Researcher: A loop phenylalanine sits amid the site on our target, the molybdopterin synthase sulfur carrier subunit from Dictyosteliales.

The target sequence is: MSNQFKILLFAKVKEVIGKDSIFIDLPLDESTSFNLIRKLKHIYPQISSTLEVSLLAVNQEYISRDQDIKINSNDEIAIIPPVSGG

The starting minibinder is: NRLKELRKELEKLVKEAAKIVKRREAEAAAAGKSASRILFPSSFGSLREKDLRKYIESLSEKSVEDYIEILEWYVRRNQ

Modelled complex:
Amino acid sequence: MSNQFKILLFAKVKEVIGKDSIFIDLPLDESTSFNLIRKLKHIYPQISSTLEVSLLAVNQEYISRDQDIKINSNDEIAIIPPVSGG
Amino acid sequence: NRLKELRKELEKLVKEAAKIVKRREAEAAAAGKSASRILFPSSFGSLREKDLRKYIESLSEKSVEDYIEILEWYVRRNQ
């Protein structure tokens, strides 16, 4: 059994992947923010470096990359890389 | 003129987002909670209006477009 997560993409991540959003499946017992990031790096290695410097947002709250949290299939998840300008 | 119009749109969105952040900060304070997890486009949040316009004018057209997409998502989801 697995959860499917819709991941909204912006800026550099959207540009590299070429989509506004993607879908990621995680097993029910592995539906956490750390496992989500790990799977994103596995499926899309081309964004790994950008992902390291990106904000993870769950239901429009910043989630620390140091904190592993449980995520649910109805959560809105977004990857927000730094916007170029510096 | 496209860049000029995009800059106006971005400034409008920043002001709308700032109102939402202020509301969410007040809600967190009333609940005895920290505001540290409130997603906020931090580059813009504390800038005075003249500083905001100067910062927006320093951005490339691509960066303005990227910020607009992020802020549109934020504003629409927090109405």
């Amino acid at each position: 059994m697995s959860n499917q997560f819709k991941i909204l993409l912006f800026a550099k991540v959207k540009e590299v992947i070429g989509k506004d959003s993607i879908f990621i499946d995680l097993p029910l017992d592995e539906s956490t923010s750390f496992n989500l990031i790990r799977k994103l790096k596995h499926i899309y290695p081309q964004i790994s470096s950008t992902l390291e410097v990106s904000l993870l947002a769950v239901n429009q709250e910043y989630i620390s990359r140091d904190q592993d949290i449980k995520i649910n299939s109805n959560d809105e998840i977004a990857i927000i890389p730094p916007v170029s300008g510096g | 003129n496209r860049l000029k119009e995009l800059r106006k749109e971005l400034e409008k969105l920043v002001k709308e987002a700032a109102k939402i952040v202020k509301r969410r900060e007040a809600e967190a304070a009333a609940a005895g909670k920290s505001a540290s997890r409130i997603l906020f486009p931090s580059s813009f949040g504390s800038l005075r209006e003249k500083d905001l316009r100067k910062y927006i004018e320093s951005l490339s057209e691509k960066s303005v477009e990227d910020y607009i997409e992020i802020l549109e998502w934020y504003v629409r989801r927090n109405q």

Modeller: Every structure and binding outcome here is computed, not measured. That phenylalanine is the target's F10. Replacements are always in the binder, and the residues they touch are the target's.

Researcher: Take R37→K, W73→F and R77→Q together. Loop residue R37 hydrogen-bonds to Y62's backbone and to Q67. In helix 3, W73 covers L8, F10, Q60, E76, A78 and I80 and hydrogen-bonds to E76, while R77 salt-bridges E76. How does predicted binding shift?

Modeller: Downward. K37 merely rests against Y62, F73 covers less, and Q77 trades the salt bridge for hydrogen bonds. Any of these could contribute.

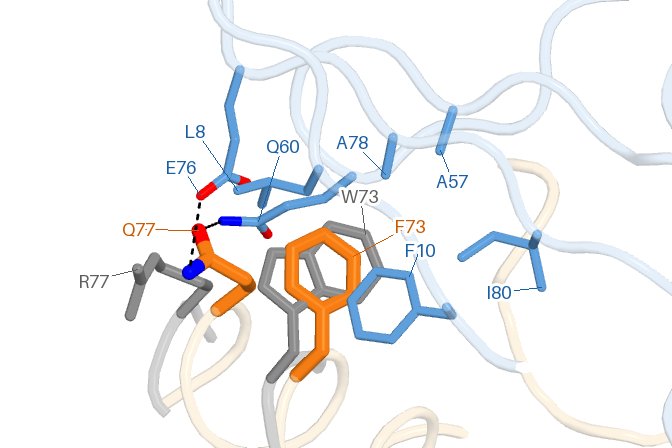
W73→F and R77→Q near target F10, Q60 and E76, with old side chains gray, new ones orange and target residues blue. Only one of the repeated predictions is pictured each time, with dashes for its possible hydrogen bonds; the discussion ignores those that don't recur across predictions.

Researcher: Loop residue L39 lies against Q60, E61 and I80. How would you classify L39→K?

Modeller: Neutral in the prediction, so the starting design stays. Lysine only grazes Y62, but the binder's R37 gains contact with I63, perhaps compensating.

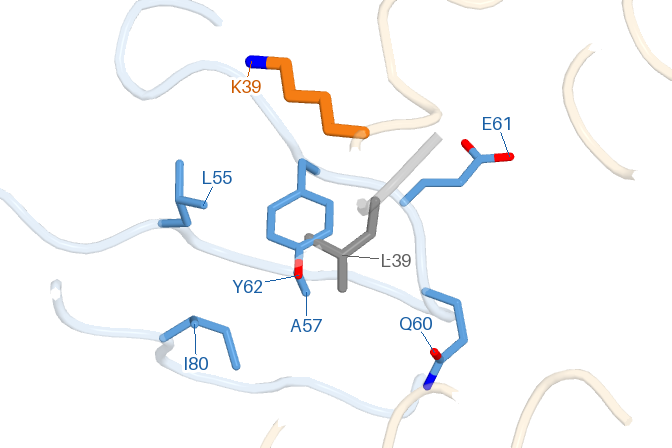
L39→K near target Q60, Y62 and I80.

Researcher: K33, in the loop, has no steady partner, R37 bonds to Y62 and Q67, and E69 in helix 3 salt-bridges K14. What do K33→R, R37→N and E69→D do to modelled affinity?

Modeller: They raise it, making this mutant the current lead. R33 remains unengaged and N37 keeps the Y62 backbone bond. The shorter D69 holds K14 while also touching F10. That may help, but no replacement is isolated.

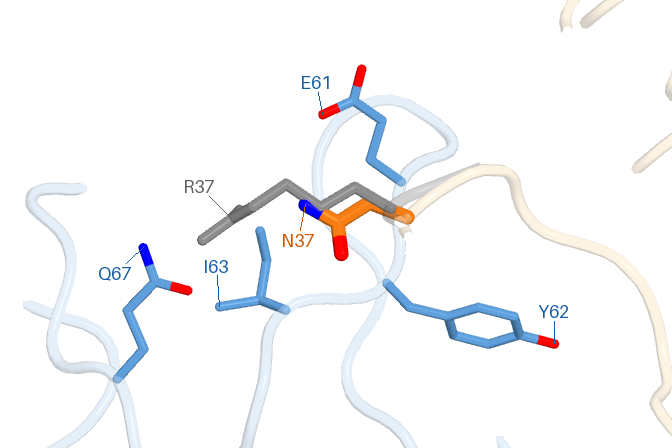
R37→N near target Y62 and Q67.

Researcher: R24, in helix 1, hydrogen-bonds to Q60's backbone. Does R24→G shift binding?

Modeller: It shifts downward from the current lead in the prediction. Glycine has no side chain to make that bond and may also loosen the helix.

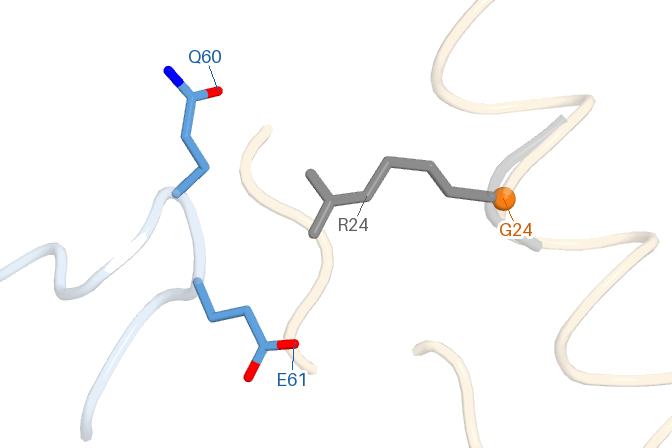
R24→G near target Q60 and E61.

Researcher: Classify R24→L, N37→S and Y55→E together. R24 bonds to Q60, N37 to Y62, and Y55 in helix 2 brushes G85.

Modeller: Affinity-reducing, as modelled. S37 preserves the backbone bond, but L24 and E55 have no lasting contacts. Losing arginine is a plausible cause, given the glycine result.

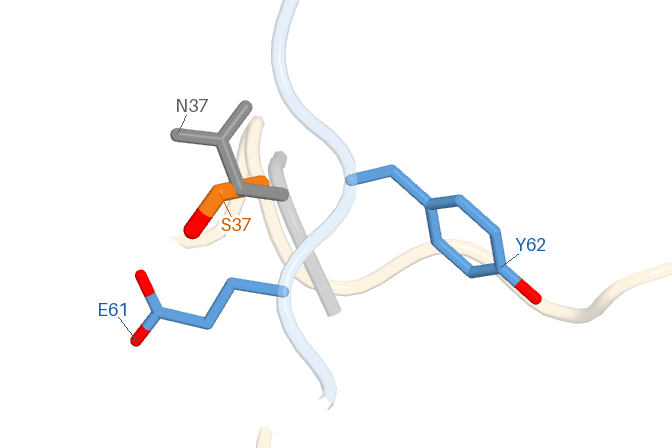
N37→S near target E61 and Y62.

Researcher: In the current lead, L39 meets A57, Q60, Y62 and I80, S58 in helix 2 skims G86, and loop residue L59 rests on G85. What do L39→H, S58→A and L59→I do?

Modeller: They lower predicted affinity. H39 retains only Y62, A58 loses touch, and I59 stays on G85. Reduced packing might matter, though lysine's earlier tolerance at 39 argues for caution.

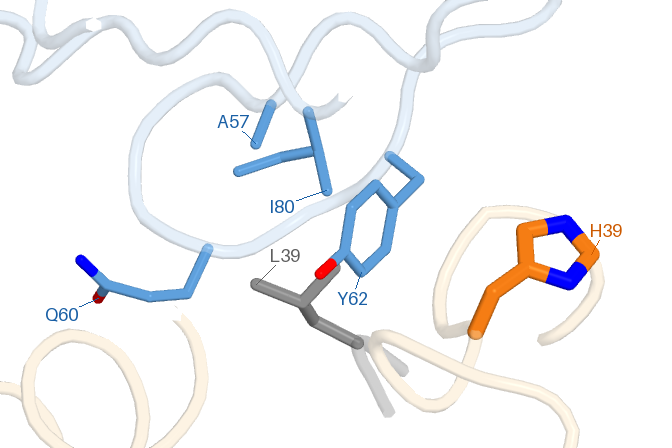
L39→H near target A57, Y62 and I80.

Researcher: D66, in helix 3, sits against A11 and V83. How does binding move with D66→L?

Modeller: Sharply downward in the prediction, with no reliable bound arrangement. Those nonpolar neighbours might seem to suit leucine, so the contacts don't explain it. Aspartate's smaller size or charge may matter.

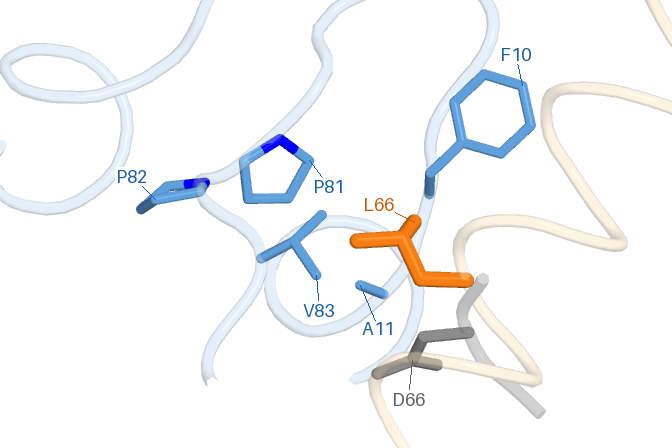
D66→L near target A11 and V83.

Researcher: Loop residue I38 grazes Y62, L39 reaches A57, Q60, Y62 and I80, and D69 touches F10 and K14. Where do you class I38→D, L39→K and D69→F?

Modeller: As strongly affinity-reducing in the model, which settles on no convincing complex. Phenylalanine cannot salt-bridge K14, and the loop swaps two hydrophobic residues for charges. Their effects can't be separated.

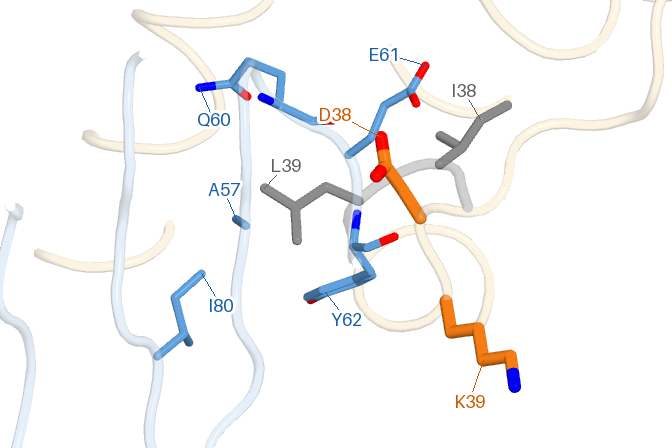
L39→K and I38→D, laid onto the earlier design's pose, near target Y62 and I80.

Researcher: I70, in helix 3, contacts F10 and I80. What does I70→P do to affinity?

Modeller: It lowers the computed affinity. Proline keeps both contacts, but the binder's W73 loses I80. Lacking a backbone NH, proline probably distorts the helix.

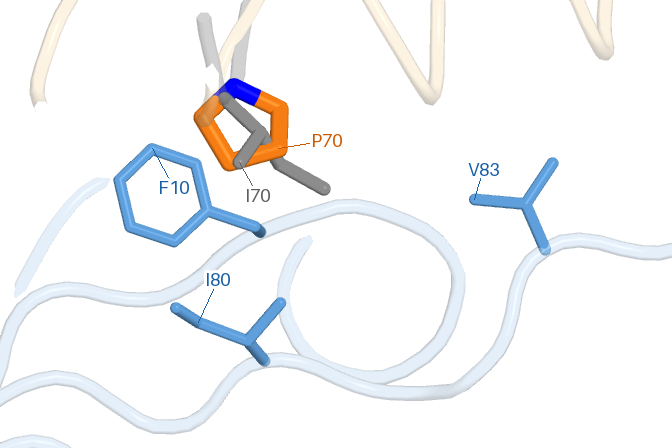
I70→P near target F10 and I80.

Researcher: W73 spans the patch around L8, F10 and A78 and bonds to E76. Which way does W73→N shift binding?

Modeller: Far downward in the prediction, leaving no trustworthy pose. A small polar amide is probably poor cover for this largely hydrophobic surface.

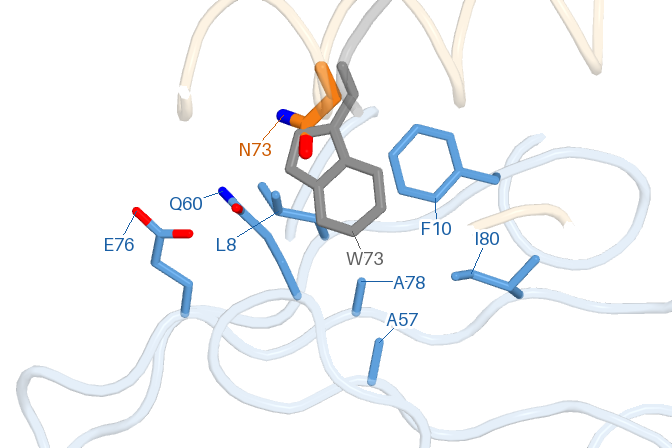
W73→N near target L8, F10 and A78.

Researcher: Classify N37→V, I70→Y and N78→H. N37 bonds to Y62's backbone, I70 meets F10 and I80, and N78 in helix 3 hydrogen-bonds to Q60.

Modeller: Strongly affinity-reducing by prediction, and the binder can't be placed with confidence. Tyrosine may crowd the space beside F10, but either other replacement could be responsible.

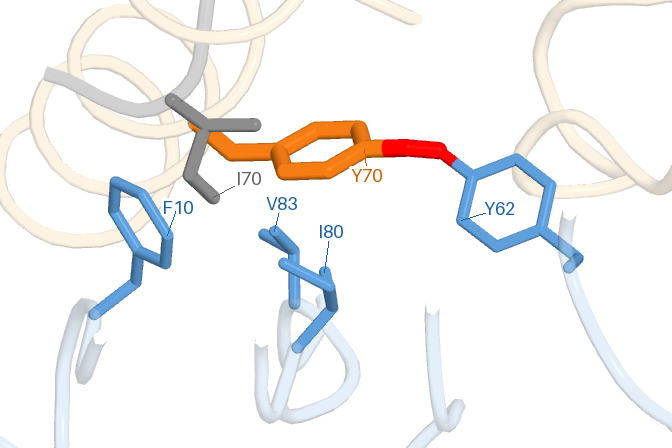
I70→Y near target F10 and I80.

Researcher: What does W73→F do alone, given tryptophan's broad packing and its bond to E76?

Modeller: It lowers modelled affinity. Phenylalanine still covers L8, F10, A78 and I80, but loses Q60 contact and the E76 hydrogen bond. Those losses together may account for it.

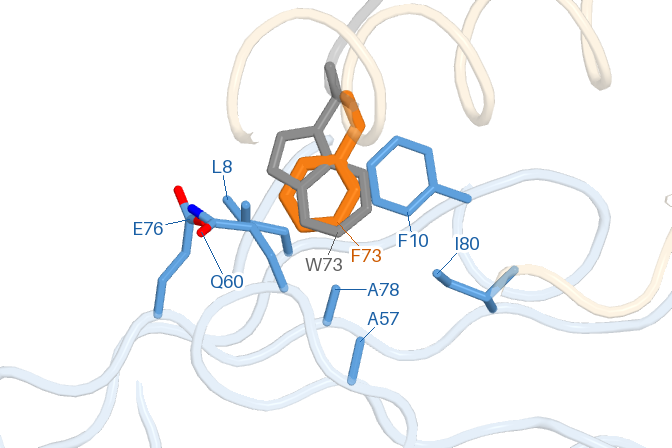
W73→F near target F10, Q60 and E76.

Researcher: Y74, in helix 3, only brushes Q60. Does Y74→I shift binding?

Modeller: It shifts upward in the prediction, and this mutant becomes the current lead. Isoleucine also just brushes Q60, but the binder's L39 and W73 gain backbone hydrogen bonds to it, while I70 and W73 leave I80. The benefit seems indirect, perhaps a reseating of the binder.

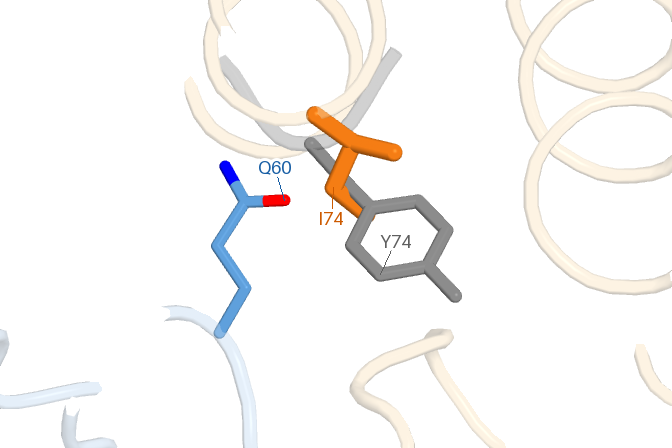
Y74→I near target Q60.

Researcher: R24 still bonds to Q60's backbone. How would you classify R24→K?

Modeller: Affinity-reducing, the prediction says. Lysine hardly reaches Q60, and the binder's W73 loses its backbone bond there too. Charge alone seems insufficient without arginine's reach and hydrogen-bonding geometry.

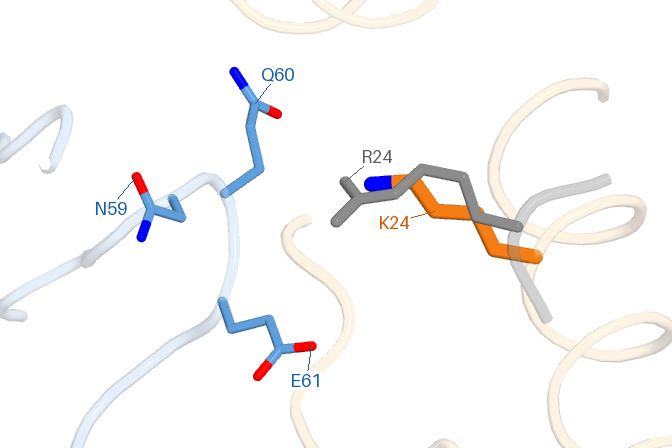
R24→K near target Q60 and E61.

Researcher: Loop residue F40 makes a backbone hydrogen bond to Y62, Y67 in helix 3 rests on V83, and W73 covers the F10 patch, bonding to Q60 and E76. What do F40→I, Y67→F and W73→F do?

Modeller: They lower predicted affinity greatly. I40 disengages, F67 keeps V83, and F73 retains its packing but neither bond. The drop exceeds that of W73→F alone in the earlier lead, so the other replacements may contribute.

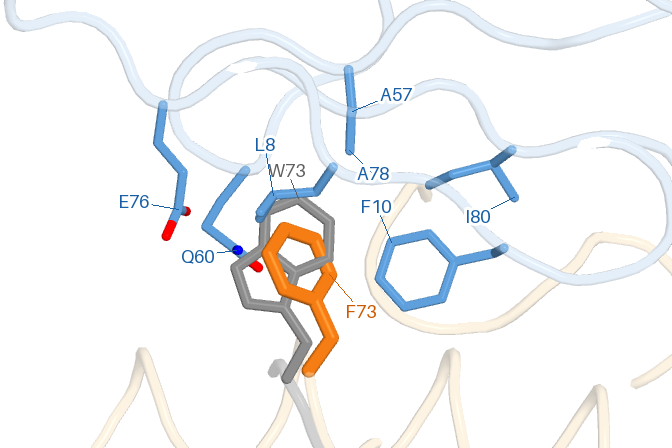
W73→F near target F10, Q60 and E76.

Researcher: With W73 covering L8, F10 and A78 and bonding to Q60 and E76, how does W73→L shift binding?

Modeller: It doesn't shift appreciably in the prediction, and the current lead stays. Leucine keeps only F10 packing and the backbone bond to Q60, while the binder's L39 moves from I80 to A57. The E76 bond therefore looks dispensable. Phenylalanine lacked the Q60 bond, which might explain the difference; contact area does not.

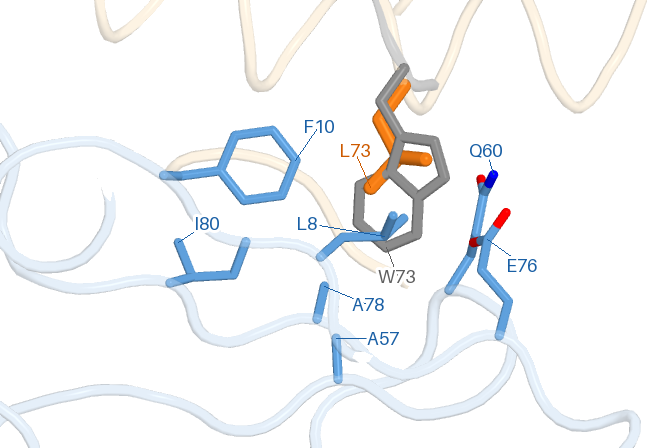
W73→L near target F10 and Q60.

Researcher: Which design is best overall?

Modeller: The one carrying K33→R, R37→N, E69→D and Y74→I, predicted to bind far better than the start, with a confidently modelled interface.

Its sequence is: NRLKELRKELEKLVKEAAKIVKRREAEAAAAGRSASNILFPSSFGSLREKDLRKYIESLSEKSVEDYIDILEWIVRRNQ

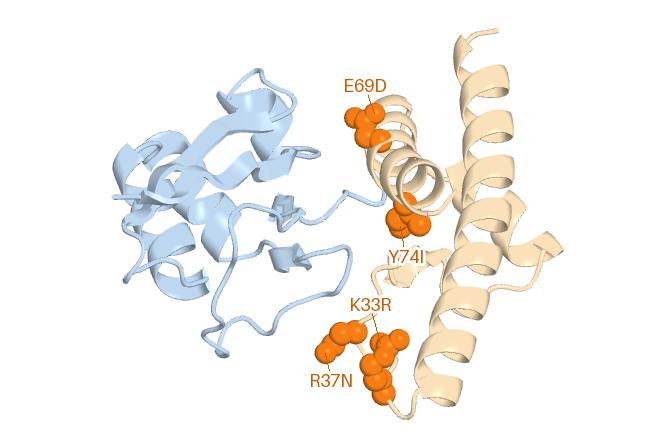
The final complex, with the target pale blue, the binder pale orange and side chains that differ from the start as orange spheres.

Researcher: What does this target want from a binder?

Modeller: The predictions favor an intact helix 3 laying hydrophobic side chains over the target's F10: isoleucine at 70, and tryptophan or leucine at 73. They favor aspartate at 66, beside the target's A11 and V83, and isoleucine over tyrosine at 74. Around that core, the binder's K62, D69 and R77 pair with the target's E15, K14 and E76, though none is tested alone.

The target's Q60 and Y62 offer hydrogen bonds, taken up by arginine at 24, asparagine at 78 and the binder's backbone at 37, 39, 40 and 73. The predictions argue against glycine or lysine at 24, leucine at 66, proline at 70, and asparagine or phenylalanine at 73.